# Antibody Fv variants against a Bacillus group-specific protein

The target is group-specific protein from Bacillus (possibly a single domain of it): MKLYFKDIHLGDISNANGDGFWMYGDINFTNNISDFKEFLNKMVDENNPSLDDVNPILLDENNWFVSKNDQLEGIGIPAVYFDSNEIEWRWR

The starting Fv, numbered sequentially along each chain, is: VH: EVKLQESGGGLVQPGGSMKLSCVASGFTFQYYSMSWVRQSPEKGLEWVAEIEPTRSGGATHYAESVKGKFIISRDDSKSRLYLQMNSLRAEDTGIYYCVLNLFSPRGNSYWGQGTSVTVSS VL: DIQLTQSPAFMAASPGEKVTITCSVSSSINKNRLHWYQQKSETSPKPWIYGTSNLASGVPVRFSGSGSGTSYSLTISSMEAEDAATYYCQQRSNYPYTFGGGTKLEIK

Folding the sequences together gives this model.
Amino acid sequence: MKLYFKDIHLGDISNANGDGFWMYGDINFTNNISDFKEFLNKMVDENNPSLDDVNPILLDENNWFVSKNDQLEGIGIPAVYFDSNEIEWRWR
Amino acid sequence: EVKLQESGGGLVQPGGSMKLSCVASGFTFQYYSMSWVRQSPEKGLEWVAEIEPTRSGGATHYAESVKGKFIISRDDSKSRLYLQMNSLRAEDTGIYYCVLNLFSPRGNSYWGQGTSVTVSS
Amino acid sequence: DIQLTQSPAFMAASPGEKVTITCSVSSSINKNRLHWYQQKSETSPKPWIYGTSNLASGVPVRFSGSGSGTSYSLTISSMEAEDAATYYCQQRSNYPYTFGGGTKLEIK
């Protein structure tokens, strides 16, 4: 599986598993991730819900996808953990 | 600093209606799902309803016990969450909390102080 | 609906005693969706442990959480008087986001 924002490939997902509606796996990032890293770190901040400086296009769930069998499937905004190279998402 | 302040509780007769409000500050309200949770001595903590962000379609979710009776809504311009409660019964008595869960499934949550609802003759 | 069963419903512990509270989940869930709350008299519930094992801000390190699948626990390594409270577990894996019935913990 591959993580996308619009048509931008952000990473390759391996060891994907689910518990129904939630999916989780390991992620190996492409060079494109650098422009998204600050935003994705804000999304998993355990204590600070400030989004005042965030570009609203990043918060549009319709822009986030995971490719499955070369087909883009819509997801919610993914939870990406850079310290452990983990990703969690839900299907739209 | 996240602040959630509930209001609108009080005494109401069985079969009556009541509208709860929660004013939110300290975060970008329009981008978050918001929930109501209630608490009573008999039932403990009970999740009641949730509304998703308007950008995400504004979907609503309800506990089976309140489906068809309660209506959750939001006004993003005022940073307010609402709960319209209809056909109230004694079992709806409790403290109603406004709740913010952060985006991360591992993330923290924020709770208001609650507003008391009593359904009694 | 996913049911959460807490055990015991009530316990008392002496200062310094190890305390373990359990939460049994009716179907297997991801441990990142299991949360604990502390509630003291006349206050709202406070987030205490999130995602099974992550302490909320200000929670003493004597608290820990563990578990997976259908079995989860909250542990206090050495009971203190201030730990007397009611503790609730919650799952946020699927709607409705159900709670356990609570465990009332008192100091002896």
């Amino acid at each position: 599986m591959k993580l996308y924002f619009k048509d931008i490939h952000l990473g390759d997902i391996s060891n994907a598993n689910g518990d129904g509606f939630w999916m989780y796996g390991d992620i190996n990032f492409t060079n494109n991730i650098s422009d998204f890293k600050e935003f994705l770190n804000k999304m998993v901040d355990e204590n600070n819900p400030s989004l005042d400086d965030v570009n609203p296009i990043l918060l549009d769930e319709n822009n986030w996808f995971v490719s499955k069998n070369d087909q883009l499937e819509g997801i919610g905004i993914p939870a990406v953990y850079f310290d452990s190279n983990e990703i969690e998402w839900r299907w739209r | 600093e996240v602040k959630l302040q509930e209001s609108g509780g009080g005494l109401v007769q069985p079969g009556g209606s009541m509208k709860l409000s929660c004013v939110a500050s300290g975060f970008t309200f329009q981008y978050y799902s918001m929930s109501w949770v209630r608490q009573s001595p008999e039932k403990g903590l009970e999740w009641v309803a949730e509304i998703e962000p308007t950008r995400s379609g504004g979907a609503t979710h309800y506990a089976e016990s309140v489906k068809g009776k309660f209506i959750i809504s939001r006004d993003d311009s005022k940073s307010r969450l609402y709960l319209q409660m209809n056909s109230l019964r004694a079992e709806d008595t409790g403290i109603y909390y406004c709740v913010l869960n952060l985006f991360s499934p591992r993330g923290n949550s924020y709770w208001g102080q609650g507003t008391s609802v009593t359904v009694s003759s | 609906d996913i049911q959460l069963t807490q055990s015991p419903a009530f316990m008392a512990a002496s200062p310094g005693e190890k305390v373990t509270i359990t939460c049994s989940v009716s179907s297997s869930i991801n441990k990142n969706r299991l949360h604990w709350y502390q509630q003291k008299s006349e206050t709202s519930p406070k987030p205490w442990i999130y995602g099974t094992s992550n302490l909320a801000s200000g929670v003493p390190v004597r608290f820990s959480g563990s578990g997976s699948g259908t079995s989860y626990s909250l542990t206090i390594s050495s009971m203190e008087a201030e730990d007397a409270a009611t503790y609730y577990c919650q799952q946020r894996s699927n709607y409705p986001y159900t709670f356990g019935g609570g465990t009332k913990l008192e100091i002896k």

Structures and binding effects are computational predictions, and none is an experimental measurement.

## The target loop from E46 to D52

Round 1. The predicted call for L:Y50G is no difference. (L: and H: mark the Fv's light and heavy chains; unprefixed residues are the target's.) The framework tyrosine lies against E46 and hydrogen-bonds to it, whereas glycine makes no lasting contact. Elsewhere, H:F103 reaches I77. The tyrosine's contribution appears dispensable, and the starting design remains the baseline.

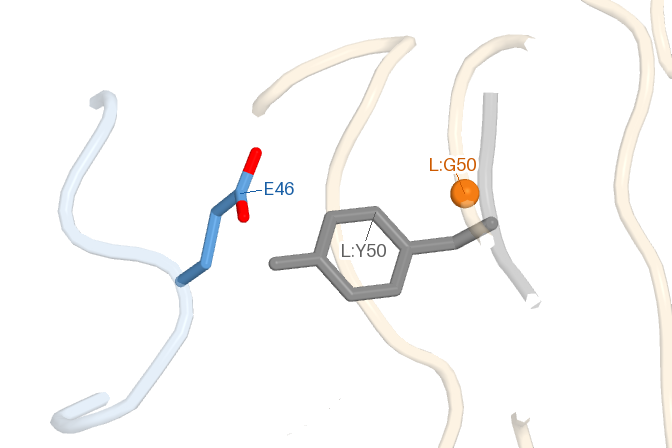
L:Y50G is shown near E46, with the old side chain in gray, the new in orange and target residues in blue. Dashes in these pictures mark polar contacts in a single prediction; some don't hold up in repeat predictions, and the text doesn't count them.

Round 2. H:Y32R is predicted to be neutral for binding and is not kept. In CDR-H1, tyrosine rests on P49 and L51 and hydrogen-bonds to the P49 backbone. Arginine preserves the bond but loses the packing, while other contacts shift in both directions. An aromatic ring thus seems optional here when another donor can reach the backbone.

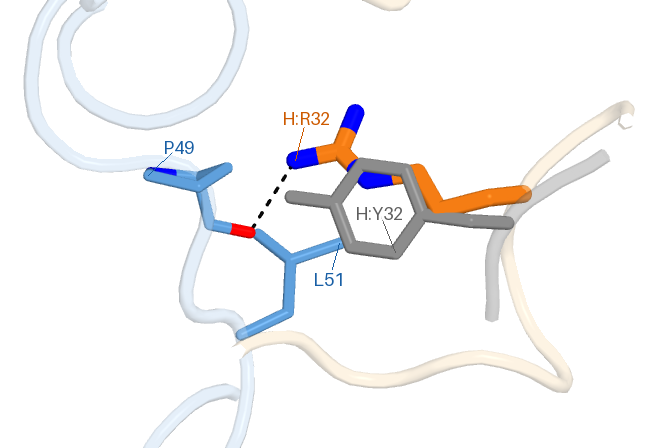
H:Y32R is shown with P49 and L51.

Round 3. H:N108S strengthens predicted binding to the target and enters the baseline. This CDR-H3 asparagine hydrogen-bonds to N47 and, through its backbone, to E46; serine keeps only a backbone bond to E46. H:Y110 now bonds to the E46 backbone, H:F103 moves from L51 to I77, and L:R33 gains a salt bridge with D19, although L:N32 and L:Y50 lose hydrogen bonds. The compact side chain may let the surrounding loops settle more favorably.

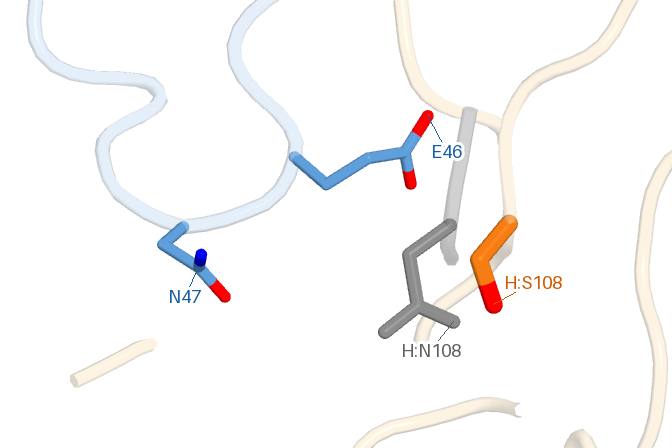
H:N108S is shown with E46 and N47.

## The M43–I77 patch and neighboring surfaces

Round 4. With H:S56N and H:F103D, the modelled complex seems far more loosely bound, and both are dropped. In CDR-H2, asparagine only grazes E61, to which serine hydrogen-bonds. In CDR-H3, aspartate gives up the ring's packing on M43 and I77 and merely brushes W22, and H:S104 loses its bond to Y81. A carboxylate is plausibly costly at a nonpolar patch on an acidic target, but the effects of the replacements cannot be separated.

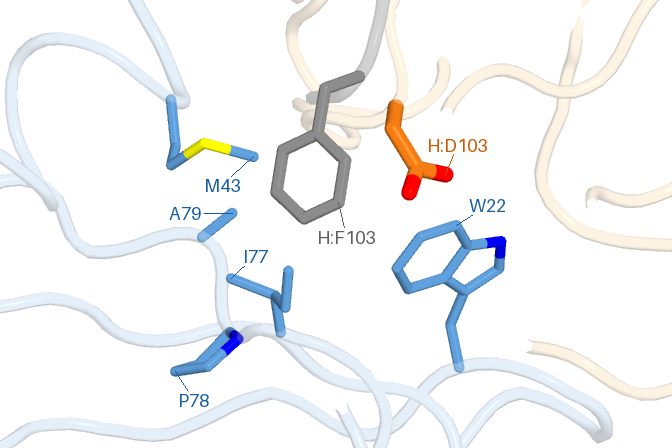
H:F103D is shown with W22, M43, I77, P78 and A79.

Round 5. Predicted affinity for the variant carrying H:T28I and H:S108T goes down, so the baseline stands. In CDR-H1, H:T28 hydrogen-bonds to D52 and the L51 backbone. Isoleucine has no hydroxyl and simply leans on D52 and L59, while nearby H:F27, H:Y31 and H:Y32 lose contacts with P49 or L51. Threonine at H:108 trades the backbone bond to E46 for packing. Loosening of CDR-H1 is a reasonable explanation, though neither replacement is tested alone.

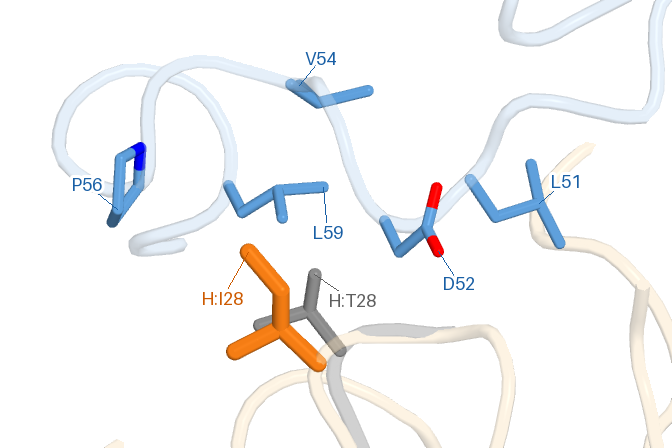
H:T28I is shown with L51, D52, V54, P56 and L59, with the old binder overlaid on the new pose.

Round 6. By the model's reckoning, the variant with H:R55Y and L:N32E is a weaker binder than the baseline, and it is set aside. In CDR-H2, arginine lies against D60, whereas tyrosine lies against E61. In CDR-L1, an asparagine that scarcely reaches E88 becomes a glutamate close to E86 and E88. Charge repulsion is a likely contributor, and removing a positive charge beside D60 may add to it.

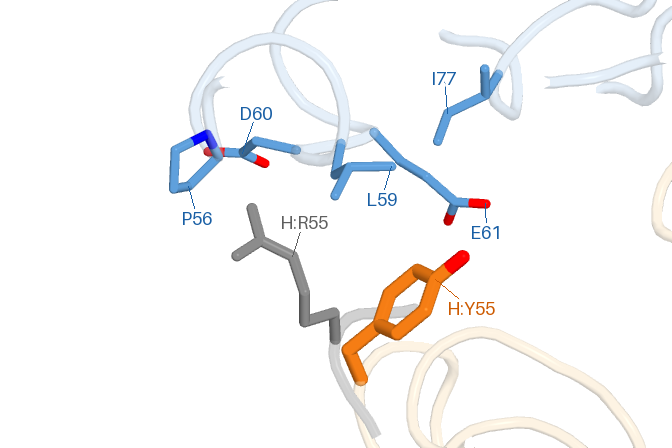
H:R55Y is shown with P56, L59, D60, E61 and I77.

Round 7. The predicted call for H:Y32M with H:F103S is worse, and neither is retained. Methionine still touches L51 but loses both the packing on P49 and the bond to its backbone. Serine is too short to cover M43 and I77, making only glancing contact with W22 and M43. Either loss could matter.

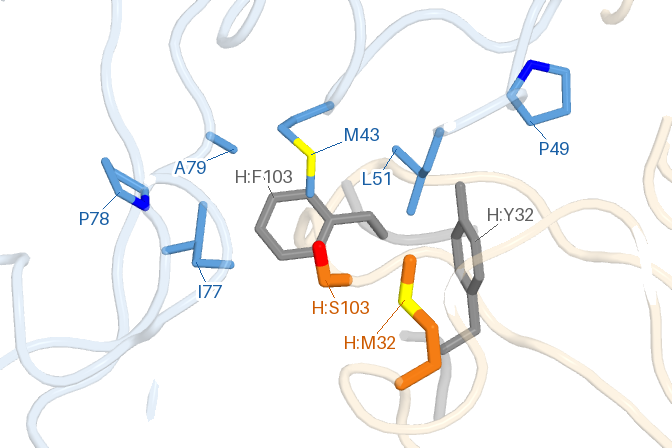
H:F103S and H:Y32M are shown with M43, P49, L51, I77, P78 and A79.

Round 8. H:F103S alone is predicted to be unfavorable for binding, so phenylalanine stays. Packing on M43 and I77 again disappears, and a recovered hydrogen bond from L:N32 to E88 does not compensate. The patch appears to need a large nonpolar side chain. This replacement could also account for round 7, leaving the effect of H:Y32M unresolved.

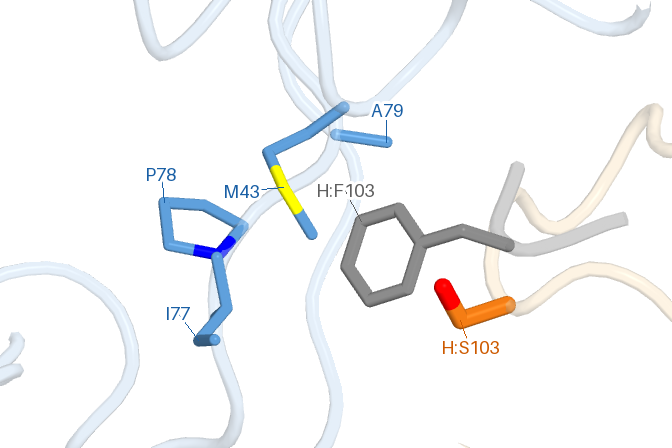
H:F103S is shown with M43, I77, P78 and A79.

## CDR-H3 and the strands bearing D19 and E88

Round 9. H:R106L greatly weakens predicted binding to the target and is discarded. This CDR-H3 arginine lies along Y81 and forms salt bridges with E86 and E88. The leucine variant cannot be placed reliably on the target, so its contacts are unknown. Leucine has neither arginine's reach nor its charge, suggesting that pairing with these glutamates anchors the complex.

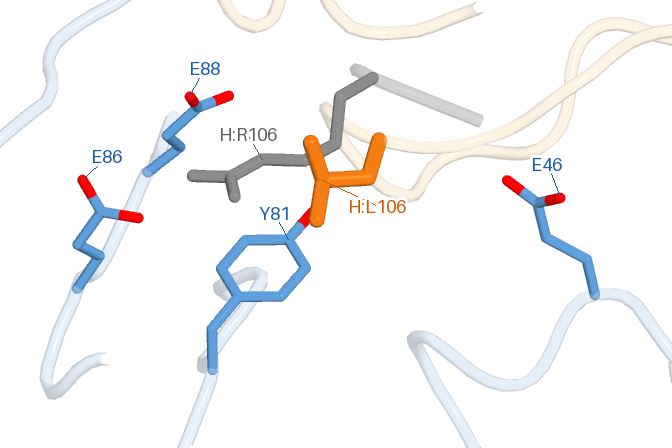
H:R106L is shown with E46, Y81, E86 and E88.

Round 10. With H:R55I and H:F103L, the modelled complex seems more loosely bound, and the baseline is unchanged. Isoleucine touches L59 as well as D60 but removes a positive charge from this acidic stretch. Leucine keeps the contact with M43 and loses I77. The salt bridge from H:E52 to R90 also disappears. Reduced nonpolar coverage and poorer charge matching may both contribute.

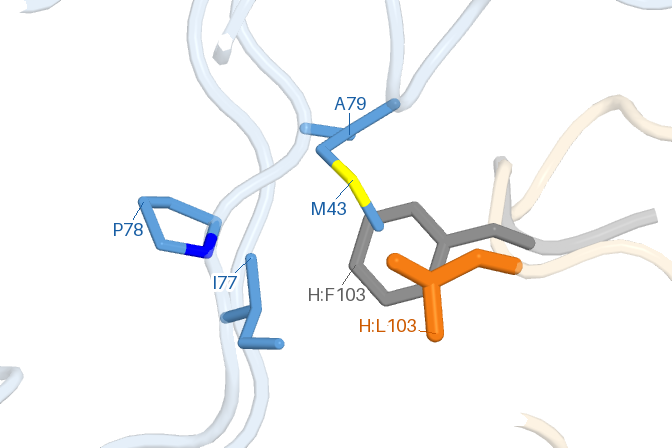
H:F103L is shown with M43, I77, P78 and A79.

Round 11. Predicted affinity for the H:S108P variant stays about the same, and serine is retained. Proline, which has no backbone NH, sits against E46 without serine's backbone hydrogen bond. That bond therefore seems inessential, consistent with the gain in round 3 arising from a compact residue in place of asparagine.

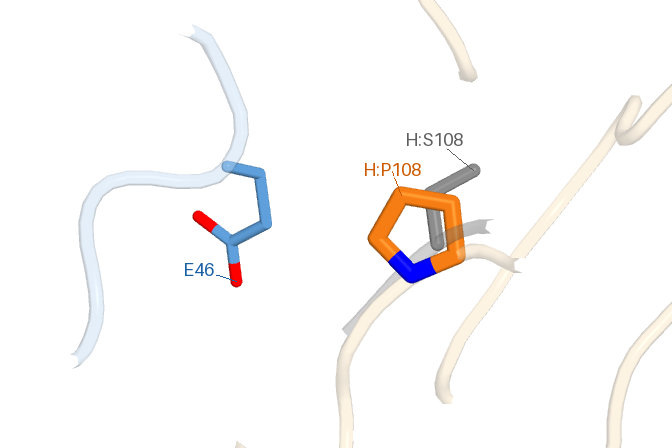
H:S108P is shown with E46.

Round 12. By the model's reckoning, the variant with H:E52D and L:R33Y is a stronger binder than the baseline, which it replaces. In CDR-H2, the shorter aspartate loses the salt bridge to R90. In CDR-L1, arginine's salt bridges with D19 and E88 give way to a tyrosine that lies on D19, maintains contact with W22 and hydrogen-bonds to E88. L:S93 also gains a backbone bond with F21. A ring with a polar tip may suit this mixed aromatic and acidic surface, although the gain can be credited only to the pair.

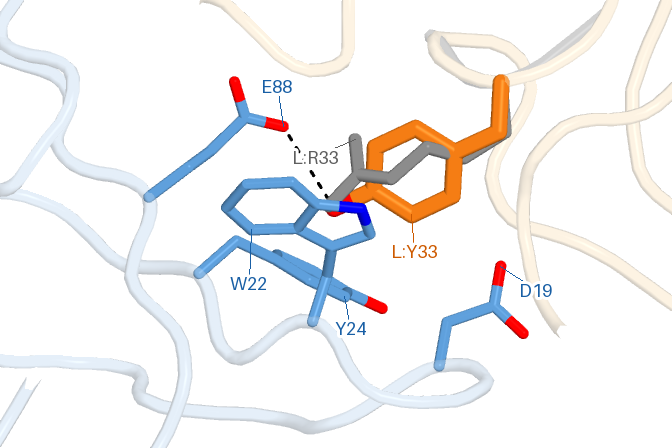
L:R33Y is shown with D19, W22, Y24 and E88.

Round 13. The predicted call for H:R106V with L:Y33N is far worse, and both are rejected. No dependable binding pose emerges. Valine cannot reproduce arginine's salt bridges with E86 and E88, and asparagine lacks the ring that covers D19 and W22. Given round 9, loss of the arginine could be sufficient, so the cost of L:Y33N is unknown.

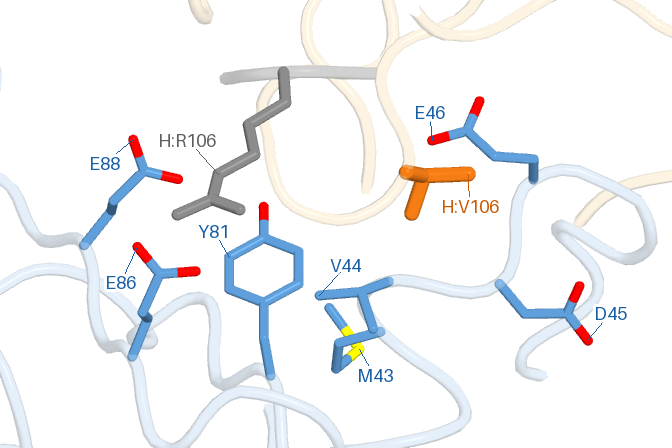
H:R106V is shown with M43, V44, D45, E46, Y81, E86 and E88, with the variant overlaid on the earlier design's pose.

## Heavy-chain contacts from L51 to A79

Round 14. H:S56Y is predicted to be favorable for binding and joins the baseline. Serine hydrogen-bonds to E61, whereas tyrosine packs against E61 and bonds to the L59 backbone. The backbone bond between L:S93 and F21 is lost. The larger side chain probably helps by covering more surface while still making a polar contact, which asparagine does not achieve in round 4.

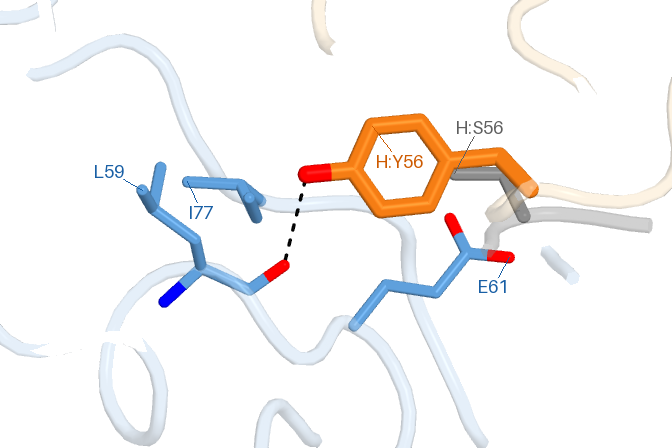
H:S56Y is shown with L59, E61 and I77.

Round 15. H:T28S with L:N94R leaves predicted binding to the target essentially unchanged, and neither is adopted. Serine preserves threonine's contacts with L51 and D52, suggesting that the hydroxyl matters more than the methyl group. In CDR-L3, arginine stays on G20 and gains a salt bridge with D19 but leaves F21, as does L:Y97. Elsewhere, H:D52 pairs with R90 and H:Y56 reaches I77. These gains and losses may offset one another.

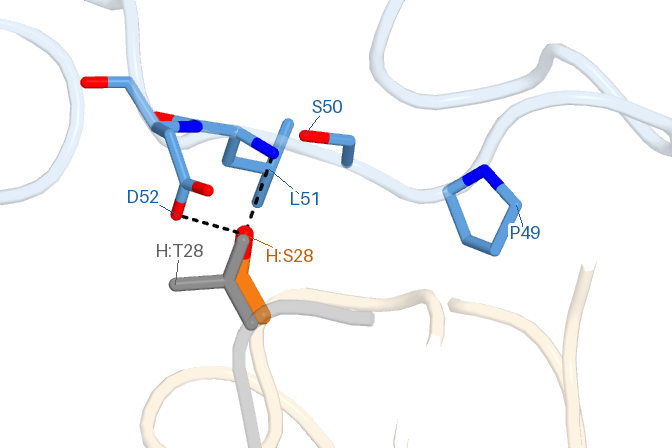
H:T28S is shown with P49, S50, L51 and D52.

Round 16. With H:F103L alone, the modelled complex seems more loosely bound, so phenylalanine is kept. The ring spans M43, I77 and A79 in this baseline; leucine misses I77, and L:Y97 loses contact with F21. Nonpolar character alone thus appears insufficient without the ring's breadth.

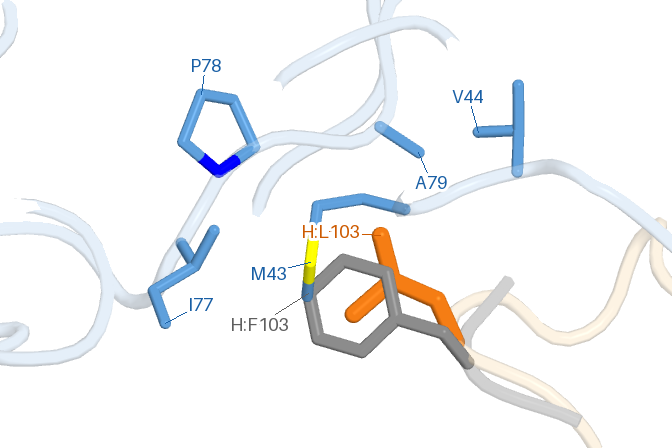
H:F103L is shown with M43, V44, I77, P78 and A79.

## What the target wants from a binder

The best design carries H:E52D, H:S56Y, H:N108S and L:R33Y. It has a confidently modelled interface and is predicted to bind far better than the starting Fv.

Its sequence is: VH: EVKLQESGGGLVQPGGSMKLSCVASGFTFQYYSMSWVRQSPEKGLEWVAEIDPTRYGGATHYAESVKGKFIISRDDSKSRLYLQMNSLRAEDTGIYYCVLNLFSPRGSSYWGQGTSVTVSS VL: DIQLTQSPAFMAASPGEKVTITCSVSSSINKNYLHWYQQKSETSPKPWIYGTSNLASGVPVRFSGSGSGTSYSLTISSMEAEDAATYYCQQRSNYPYTFGGGTKLEIK

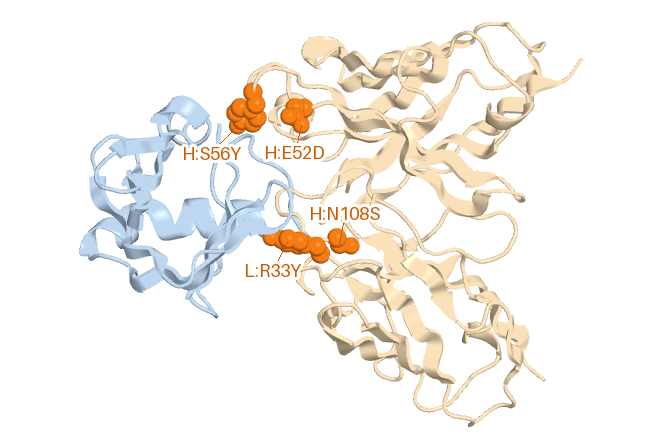
The final complex is shown with the target in pale blue, the binder in pale orange and side chains that differ from the start as orange spheres.

The predictions favor an interface built on CDR-H3, with a long, positive side chain at H:106 for E86 and E88 and a broad aromatic ring at H:103 for M43, I77 and A79. They also favor a compact residue, serine or proline, at H:108 beside E46, and tyrosine at H:56 against L59 and E61. Tyrosine at L:33 over D19, W22 and E88, and a small hydroxyl-bearing residue at H:28 beside L51 and D52, are supported only by paired replacements. L:50 tolerates glycine, and H:32 tolerates arginine.

The predictions argue against aliphatic residues at H:106 and smaller side chains at H:103. Less certainly, they disfavor adding acidic groups at H:103 or L:32 and removing the arginine at H:55. Although the target is acidic, extra salt bridges do not consistently improve predicted binding, and close fit to its nonpolar and aromatic surfaces appears to matter alongside charge.